The target is a TetR family transcriptional regulator C-terminal domain-containing protein from Streptosporangiales.

Target sequence: MPVAEVAELAARLVHAELREDRRRTLARYELALEATRRPELRALYDARGRHFRRTAVALLAAAGSNDPERHGDRLVAFAEGLMFYALAGAGAEPGLDDLRTAVRDFLNGVLR

Starting nanobody, numbered sequentially along its chain: EVQLVESGGGLVQAGGSLRLSCVASGIDIEDNILAWYRQPPGNERDWVATIFDIITVYADSVKGRFTVSRDNAKNTLYLQMNSLEPEDTATYYCWDLMEKIWGQGTLVTVSS

Co-folded model of the target and the binder:
């Protein structure tokens, strides 16, 4: 699968989280913080994190990564940083073209 | 056990249409990243399209002619192929990016 098309898919997934699943994403961040204090919530939060990671690993493998596990983890961290900065932090909400550029830059950096 | 089974291939004249099916078992296609690939005679497998959630990406060579869809109730992925050209002759495969499983393929022959 061409790297550009992997970037397109990933950018559109992040964009959907920002636009269509905003409330769900903010609730997930609140759960993350609560789970640091309440062990009974840890397993629920970790299960959702595993799904995001599995998605990212599959995309990095499709892009031809030589270390899809490590690069997938970094993609998750990168995407979460973009979303948190836009939704709860000081950042402006990125448009789809901005996300395409950001993800393409990330993939070019890790796939070298 | 995860399995993907393609069907619907056959002989079709140039300009014709054909719909391929990929029936999945052991997974829910709604929760997976699925792709269509094709292998022309004597060549390597080429990426055709990928679907995750409501987002679909296509190879440039098939944009506007091919459409991916799914029926979650039947756990089935479809490839609608229109305006077929002799260059579309190939064995078509369904691929699960997360499970890393191929179907056995279905042959499409487009005659002039």

All structures and binding effects described here are predicted by computer, and none has been measured at the bench.

What happens if the binder's CDR2 takes the mutation T50F? The design is expected to be a much weaker binder than the starting sequence, our template. T50 rests against target M1, and with phenylalanine there, no reliable binding pose emerges. The ring may be too bulky for the space threonine occupies.

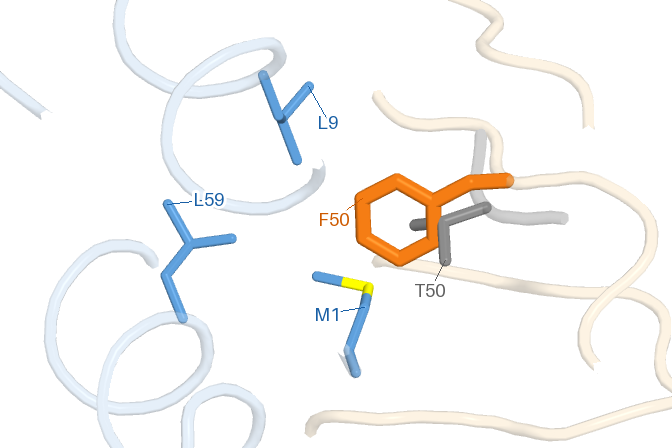
T50F is shown near target M1, L9 and L59, with the old side chain gray, the new one orange and target residues blue. Here and below, any dashes link polar atoms that lie close in one sampled model; only those that persist from model to model count as bonds in the text.

What about shortening a CDR2 side chain with V57A? We should expect a far weaker binder. The template's V57 lies against target E8, while the alanine design cannot be placed with confidence. Valine's two extra carbons probably supply useful packing.

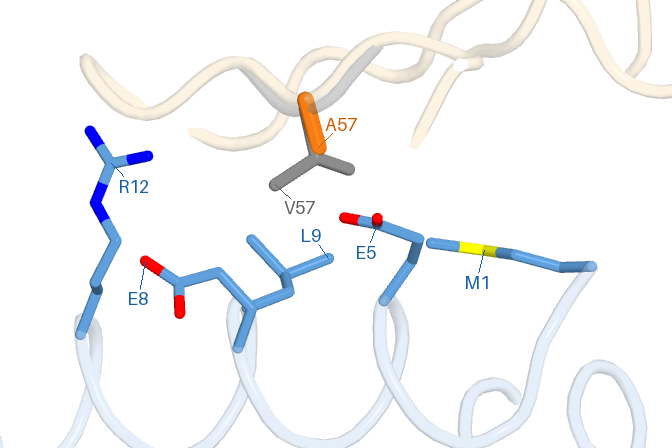
V57A is overlaid on the template's pose beside target E5, E8, L9 and R12.

How do two polar mutations, T50E and I55Q, fare together? Predicted binding is about the same, and the template stays. Originally, binder T50 touches target M1, and binder I55 meets target L9, R12 and L13. The new design sits differently: its E50 forms a salt bridge with target R38 and contacts L41 and L44, while its Q55 meets target A47. This says little about whether the original site accepts polar residues.

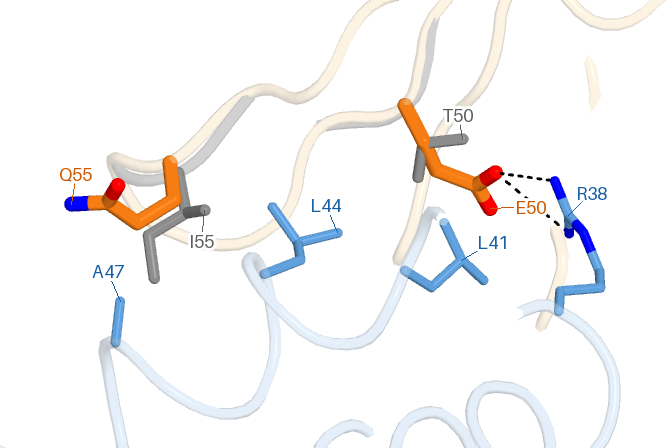
T50E and I55Q appear with target R38, L41, L44 and A47, with the old binder overlaid on the new pose.

Suppose we combine D31L in CDR1 with V57K? A much weaker binder is expected. In the template, D31 only grazes target H51 and V57 contacts target E8; the mutant has no convincing pose. Putting lysine near a glutamate does not guarantee a salt bridge, though either mutation could be responsible.

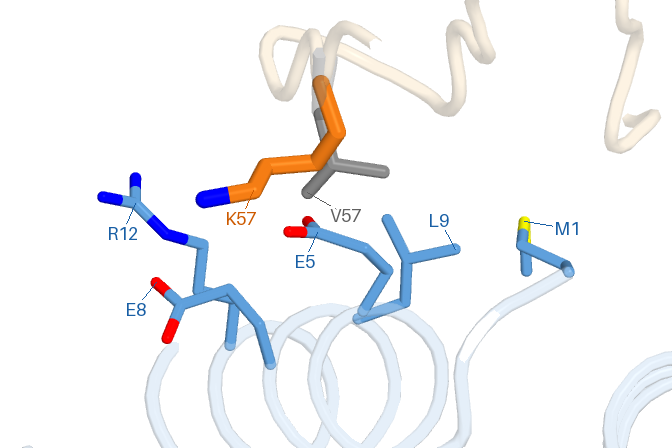
V57K is shown near target E5, E8 and R12.

In CDR3, what comes of L97I with M98Y? This pair is also expected to make a far weaker binder. Binder L97 touches target A62, and M98 lies along target R54 and T55. Earlier branching and a rigid ring might fit this helix poorly, but there is no dependable pose in which to check.

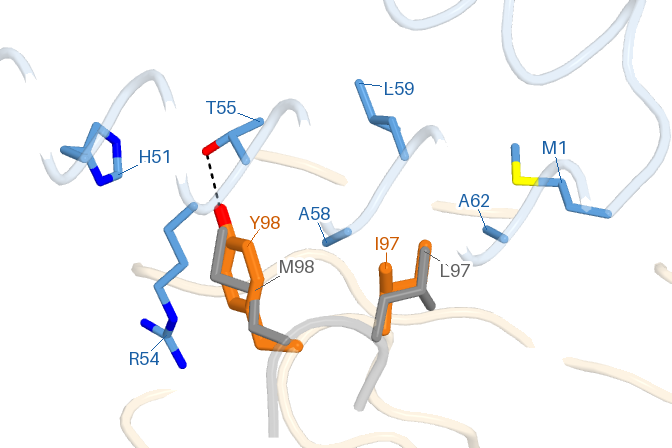
L97I and M98Y are shown with target R54, T55, A58 and A62.

What does a positive charge do in I55R? The expected result is a much weaker binder. The template's isoleucine nestles among target L9, R12 and L13, whereas the arginine design finds no clear placement. Two leucines and another arginine are plausibly poor company for a positive charge.

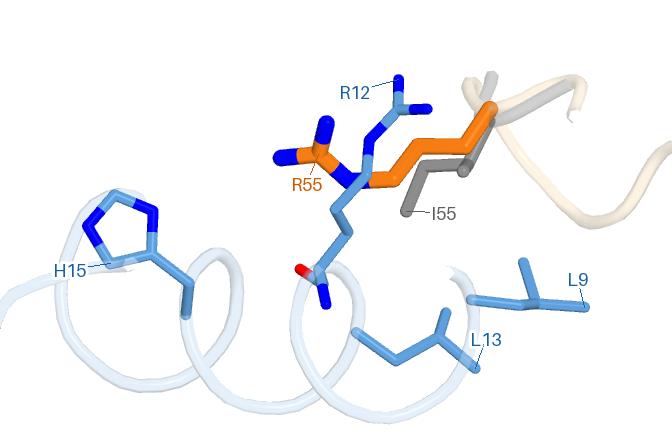
I55R is overlaid on the template's pose near target L9, R12 and L13.

And if T50W comes with V57D? Again, expect a far weaker binder. The original residues contact target M1 and E8, respectively, and the new arrangement is uncertain. Tryptophan could crowd M1 and aspartate could repel E8, but the pair does not separate these possibilities.

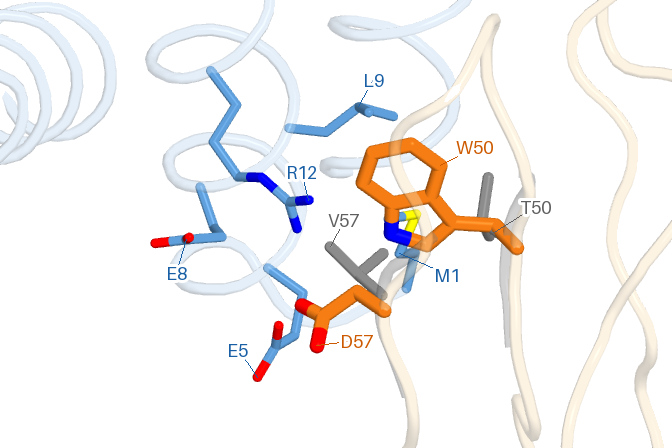
T50W and V57D are overlaid on the template's pose near target M1, E5 and E8.

Does side-chain length matter in E99D? The design is expected to be a weaker binder. Both glutamate and aspartate form a salt bridge with target R54, so the contacts alone do not explain the loss. The longer glutamate may reach its partner more comfortably.

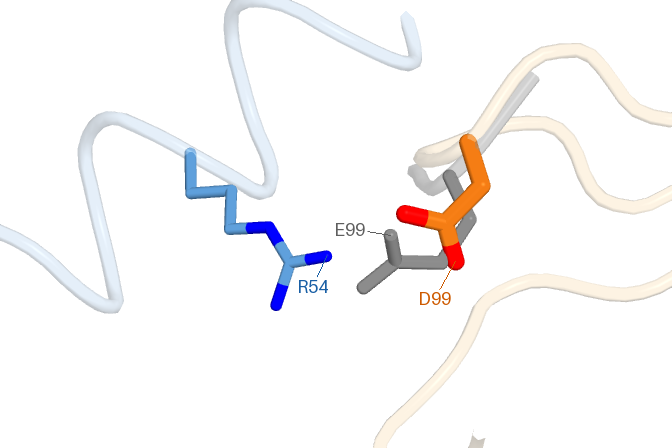
E99D is shown with target R54.

What follows from removing one carbon in CDR1 with I33V? It is expected to leave a much weaker binder. Binder I33 sits snugly against target T55 and L59, which valine hardly reaches, and binder M98 also loses its contact with T55. This patch seems to need a side chain with enough reach.

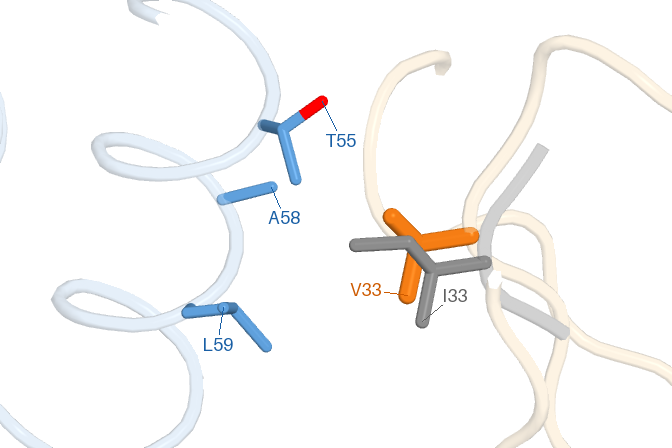
I33V is shown beside target T55, A58 and L59.

What should we make of F52Y together with I55V? This design is expected to be a stronger binder, and it becomes the template. Binder Y52 keeps phenylalanine's contacts with target L13 and T55 and adds hydrogen bonds to target H51 and T55. Binder V55, like isoleucine, meets target L9, R12 and L13. The new hydroxyl is an appealing explanation, although neither mutation is tested alone.

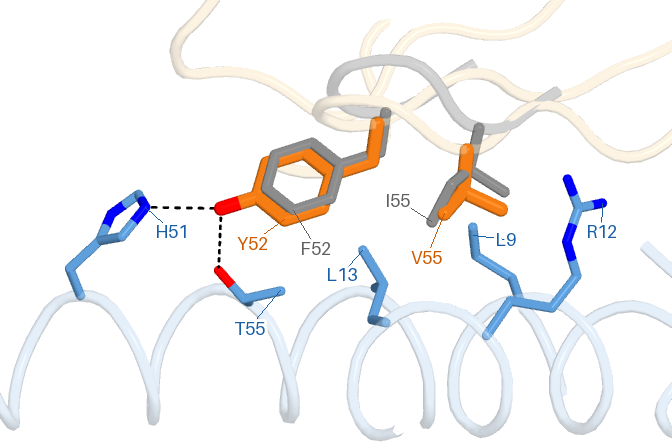
F52Y and I55V are shown among target L9, R12, L13, H51 and T55.

On this template, how do V55F and E99F fare? Together they are expected to give a far weaker binder. Binder V55 contacts target L9, R12 and L13, and E99 pairs with target R54, but the mutant has no trustworthy pose. Phenylalanine cannot keep that salt bridge, which may matter, though the effects of the two mutations are entangled.

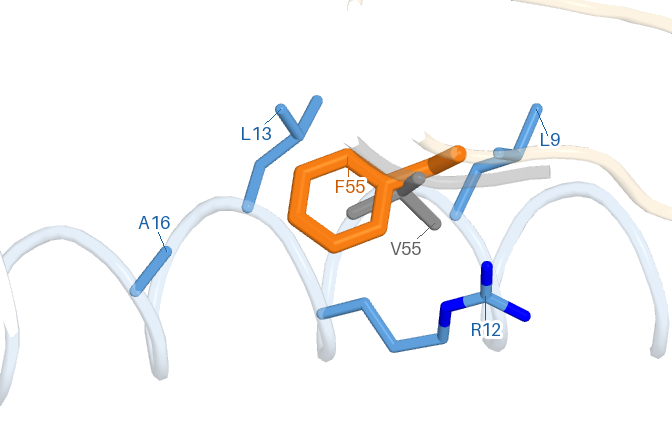
V55F is shown near target L9, R12, L13 and A16.

What if T50E is paired with Y58H? Here we expect a much weaker binder. Binder T50 rests on target M1, while Y58 just brushes target E5. With no reliable placement for the mutant, the contacts cannot tell us which change is costly.

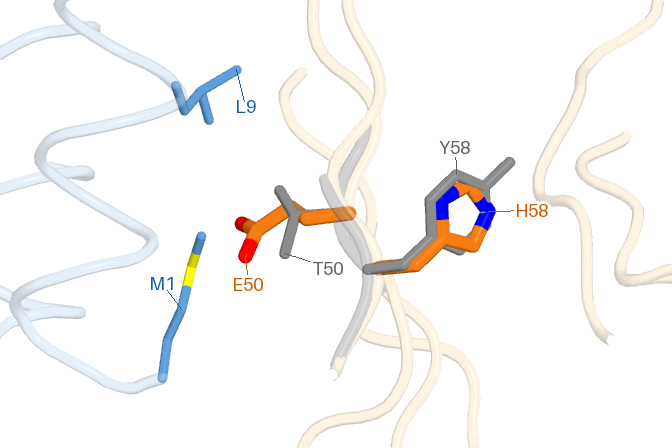
T50E and Y58H are overlaid on the template's pose near target M1 and L9.

How does one hydrophobic residue compare with another in M98L? Leucine is expected to make a weaker binder. The template's M98 spans target H51, R54 and T55, whereas L98 keeps only R54, adding a backbone hydrogen bond to it. A salt bridge also appears between binder K63 and target E5. These gains apparently do not replace the broad contact of a flexible methionine.

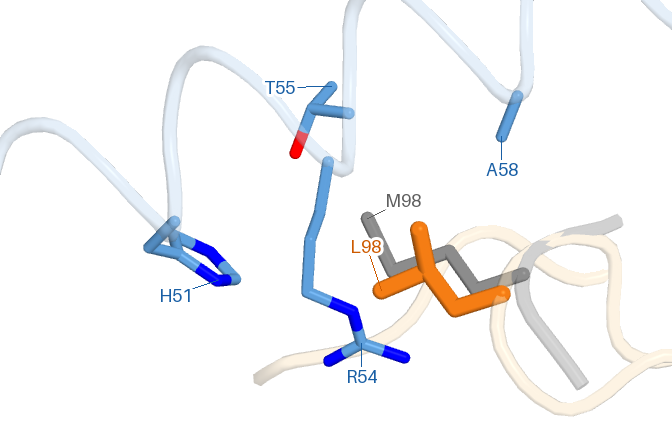
M98L is shown with target H51, R54, T55 and A58.

And a small polar residue there, M98S? That design is expected to be a far weaker binder than the template. Methionine's packing across target H51, R54 and T55 gives way to glancing contacts with target R54 and A58. Taken with leucine, this suggests that the position depends on length and nonpolar surface.

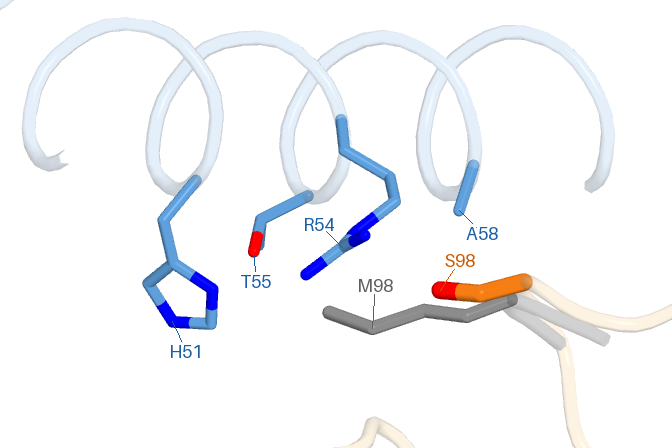
M98S is shown beside target H51, R54, T55 and A58.

What happens with I54R in the binder's CDR2? A stronger binder is expected, so the mutation joins F52Y and I55V in the template. Isoleucine only skims target A16 and E20, while arginine forms a salt bridge with D21 in an acidic target loop. Binder D53 also ends up near the like-charged D21, but the new attraction seems to outweigh that repulsion.

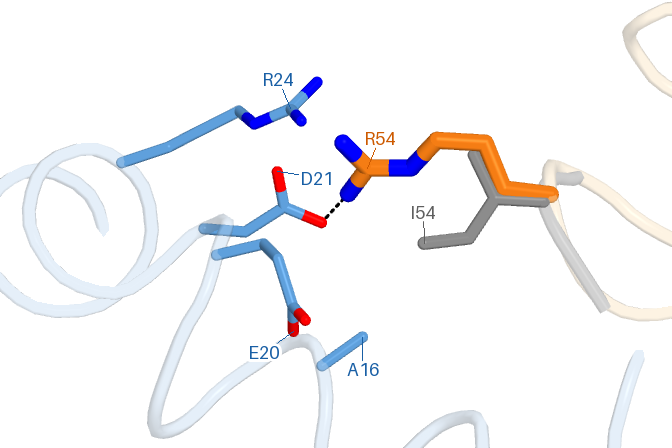
I54R is shown with target A16, E20, D21 and R24.

What does L97I do by itself? It is expected to yield a weaker binder. In this template, L97 lightly touches target A58 and A62. Isoleucine packs more closely on both, but binder M98 loses its contact with target T55. Moving the branch may improve the local fit at a neighbor's expense.

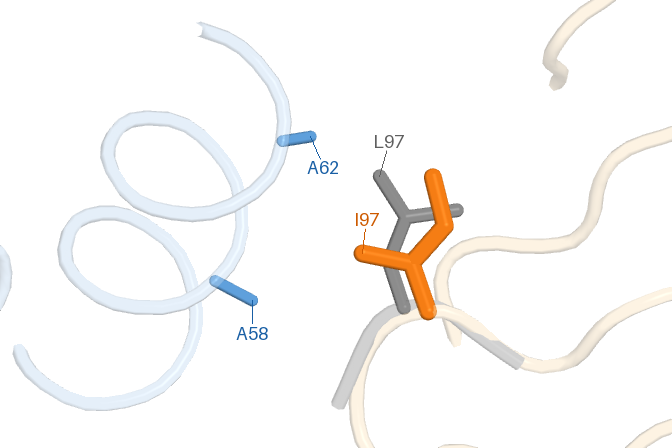
L97I is shown against target A58 and A62.

How about I33M combined with V55F? The pair is expected to produce a stronger binder, and both mutations are kept. At binder position 33, contacts shift from target T55 and L59 to A58 and L59. At binder position 55, the ring keeps target R12 and L13 and trades L9 for A16. Both larger-reaching side chains may suit these helices, though neither can take sole credit. Since F55 is accommodated here, the earlier loss with V55F and E99F probably reflects E99F or the different surrounding sequence.

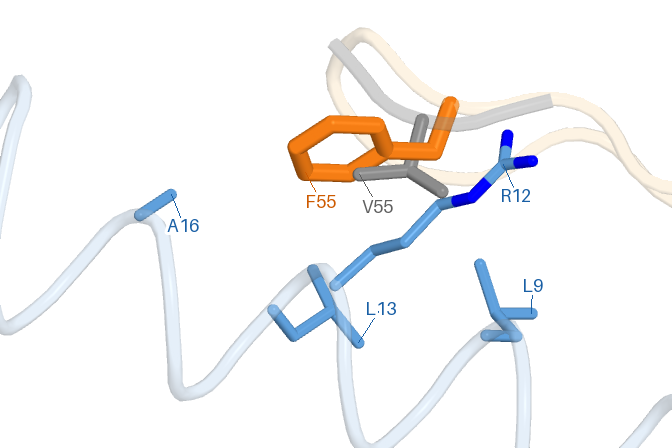
V55F is shown among target L9, R12, L13 and A16.

The best design overall carries I33M, F52Y, I54R and I55F relative to the start. It has a confidently modelled interface and is expected to be a much stronger binder than the starting nanobody.

Final sequence: EVQLVESGGGLVQAGGSLRLSCVASGIDIEDNMLAWYRQPPGNERDWVATIYDRFTVYADSVKGRFTVSRDNAKNTLYLQMNSLEPEDTATYYCWDLMEKIWGQGTLVTVSS

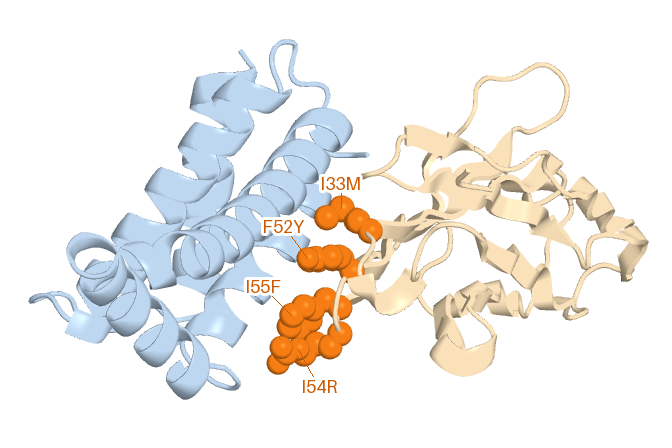
The whole final complex has the target in pale blue, the binder in pale orange and the side chains changed from the start as orange spheres.

So what does this target want from a binder? The predictions favor hydrophobic packing on its helices, supported by well-placed polar groups. In CDR2, that means tyrosine at binder position 52, touching target L13 and hydrogen bonding to target H51 and T55. It also means arginine at binder position 54, facing target D21, and a nonpolar residue at binder position 55, against target R12 and L13. In the other binder loops, they favor isoleucine or methionine at 33 to reach target L59, and methionine at 98 to lie along target R54 and T55.

Around these, the predictions favor keeping the binder's compact T50 against target M1 and its V57 against target E8 and L9. Binder L97 and E99 are also preferred over the replacements tried, although neither is a main contact in the final model. In the framework, W47 covers target M1, P2 and E5, and K63 pairs with E5 despite the nearby binder D60, but no mutation tests these roles.

The changes to avoid, by these predictions, are shorter side chains at binder positions 33, 57, 98 or 99, an aromatic ring at 50, arginine at 55 and isoleucine at 97.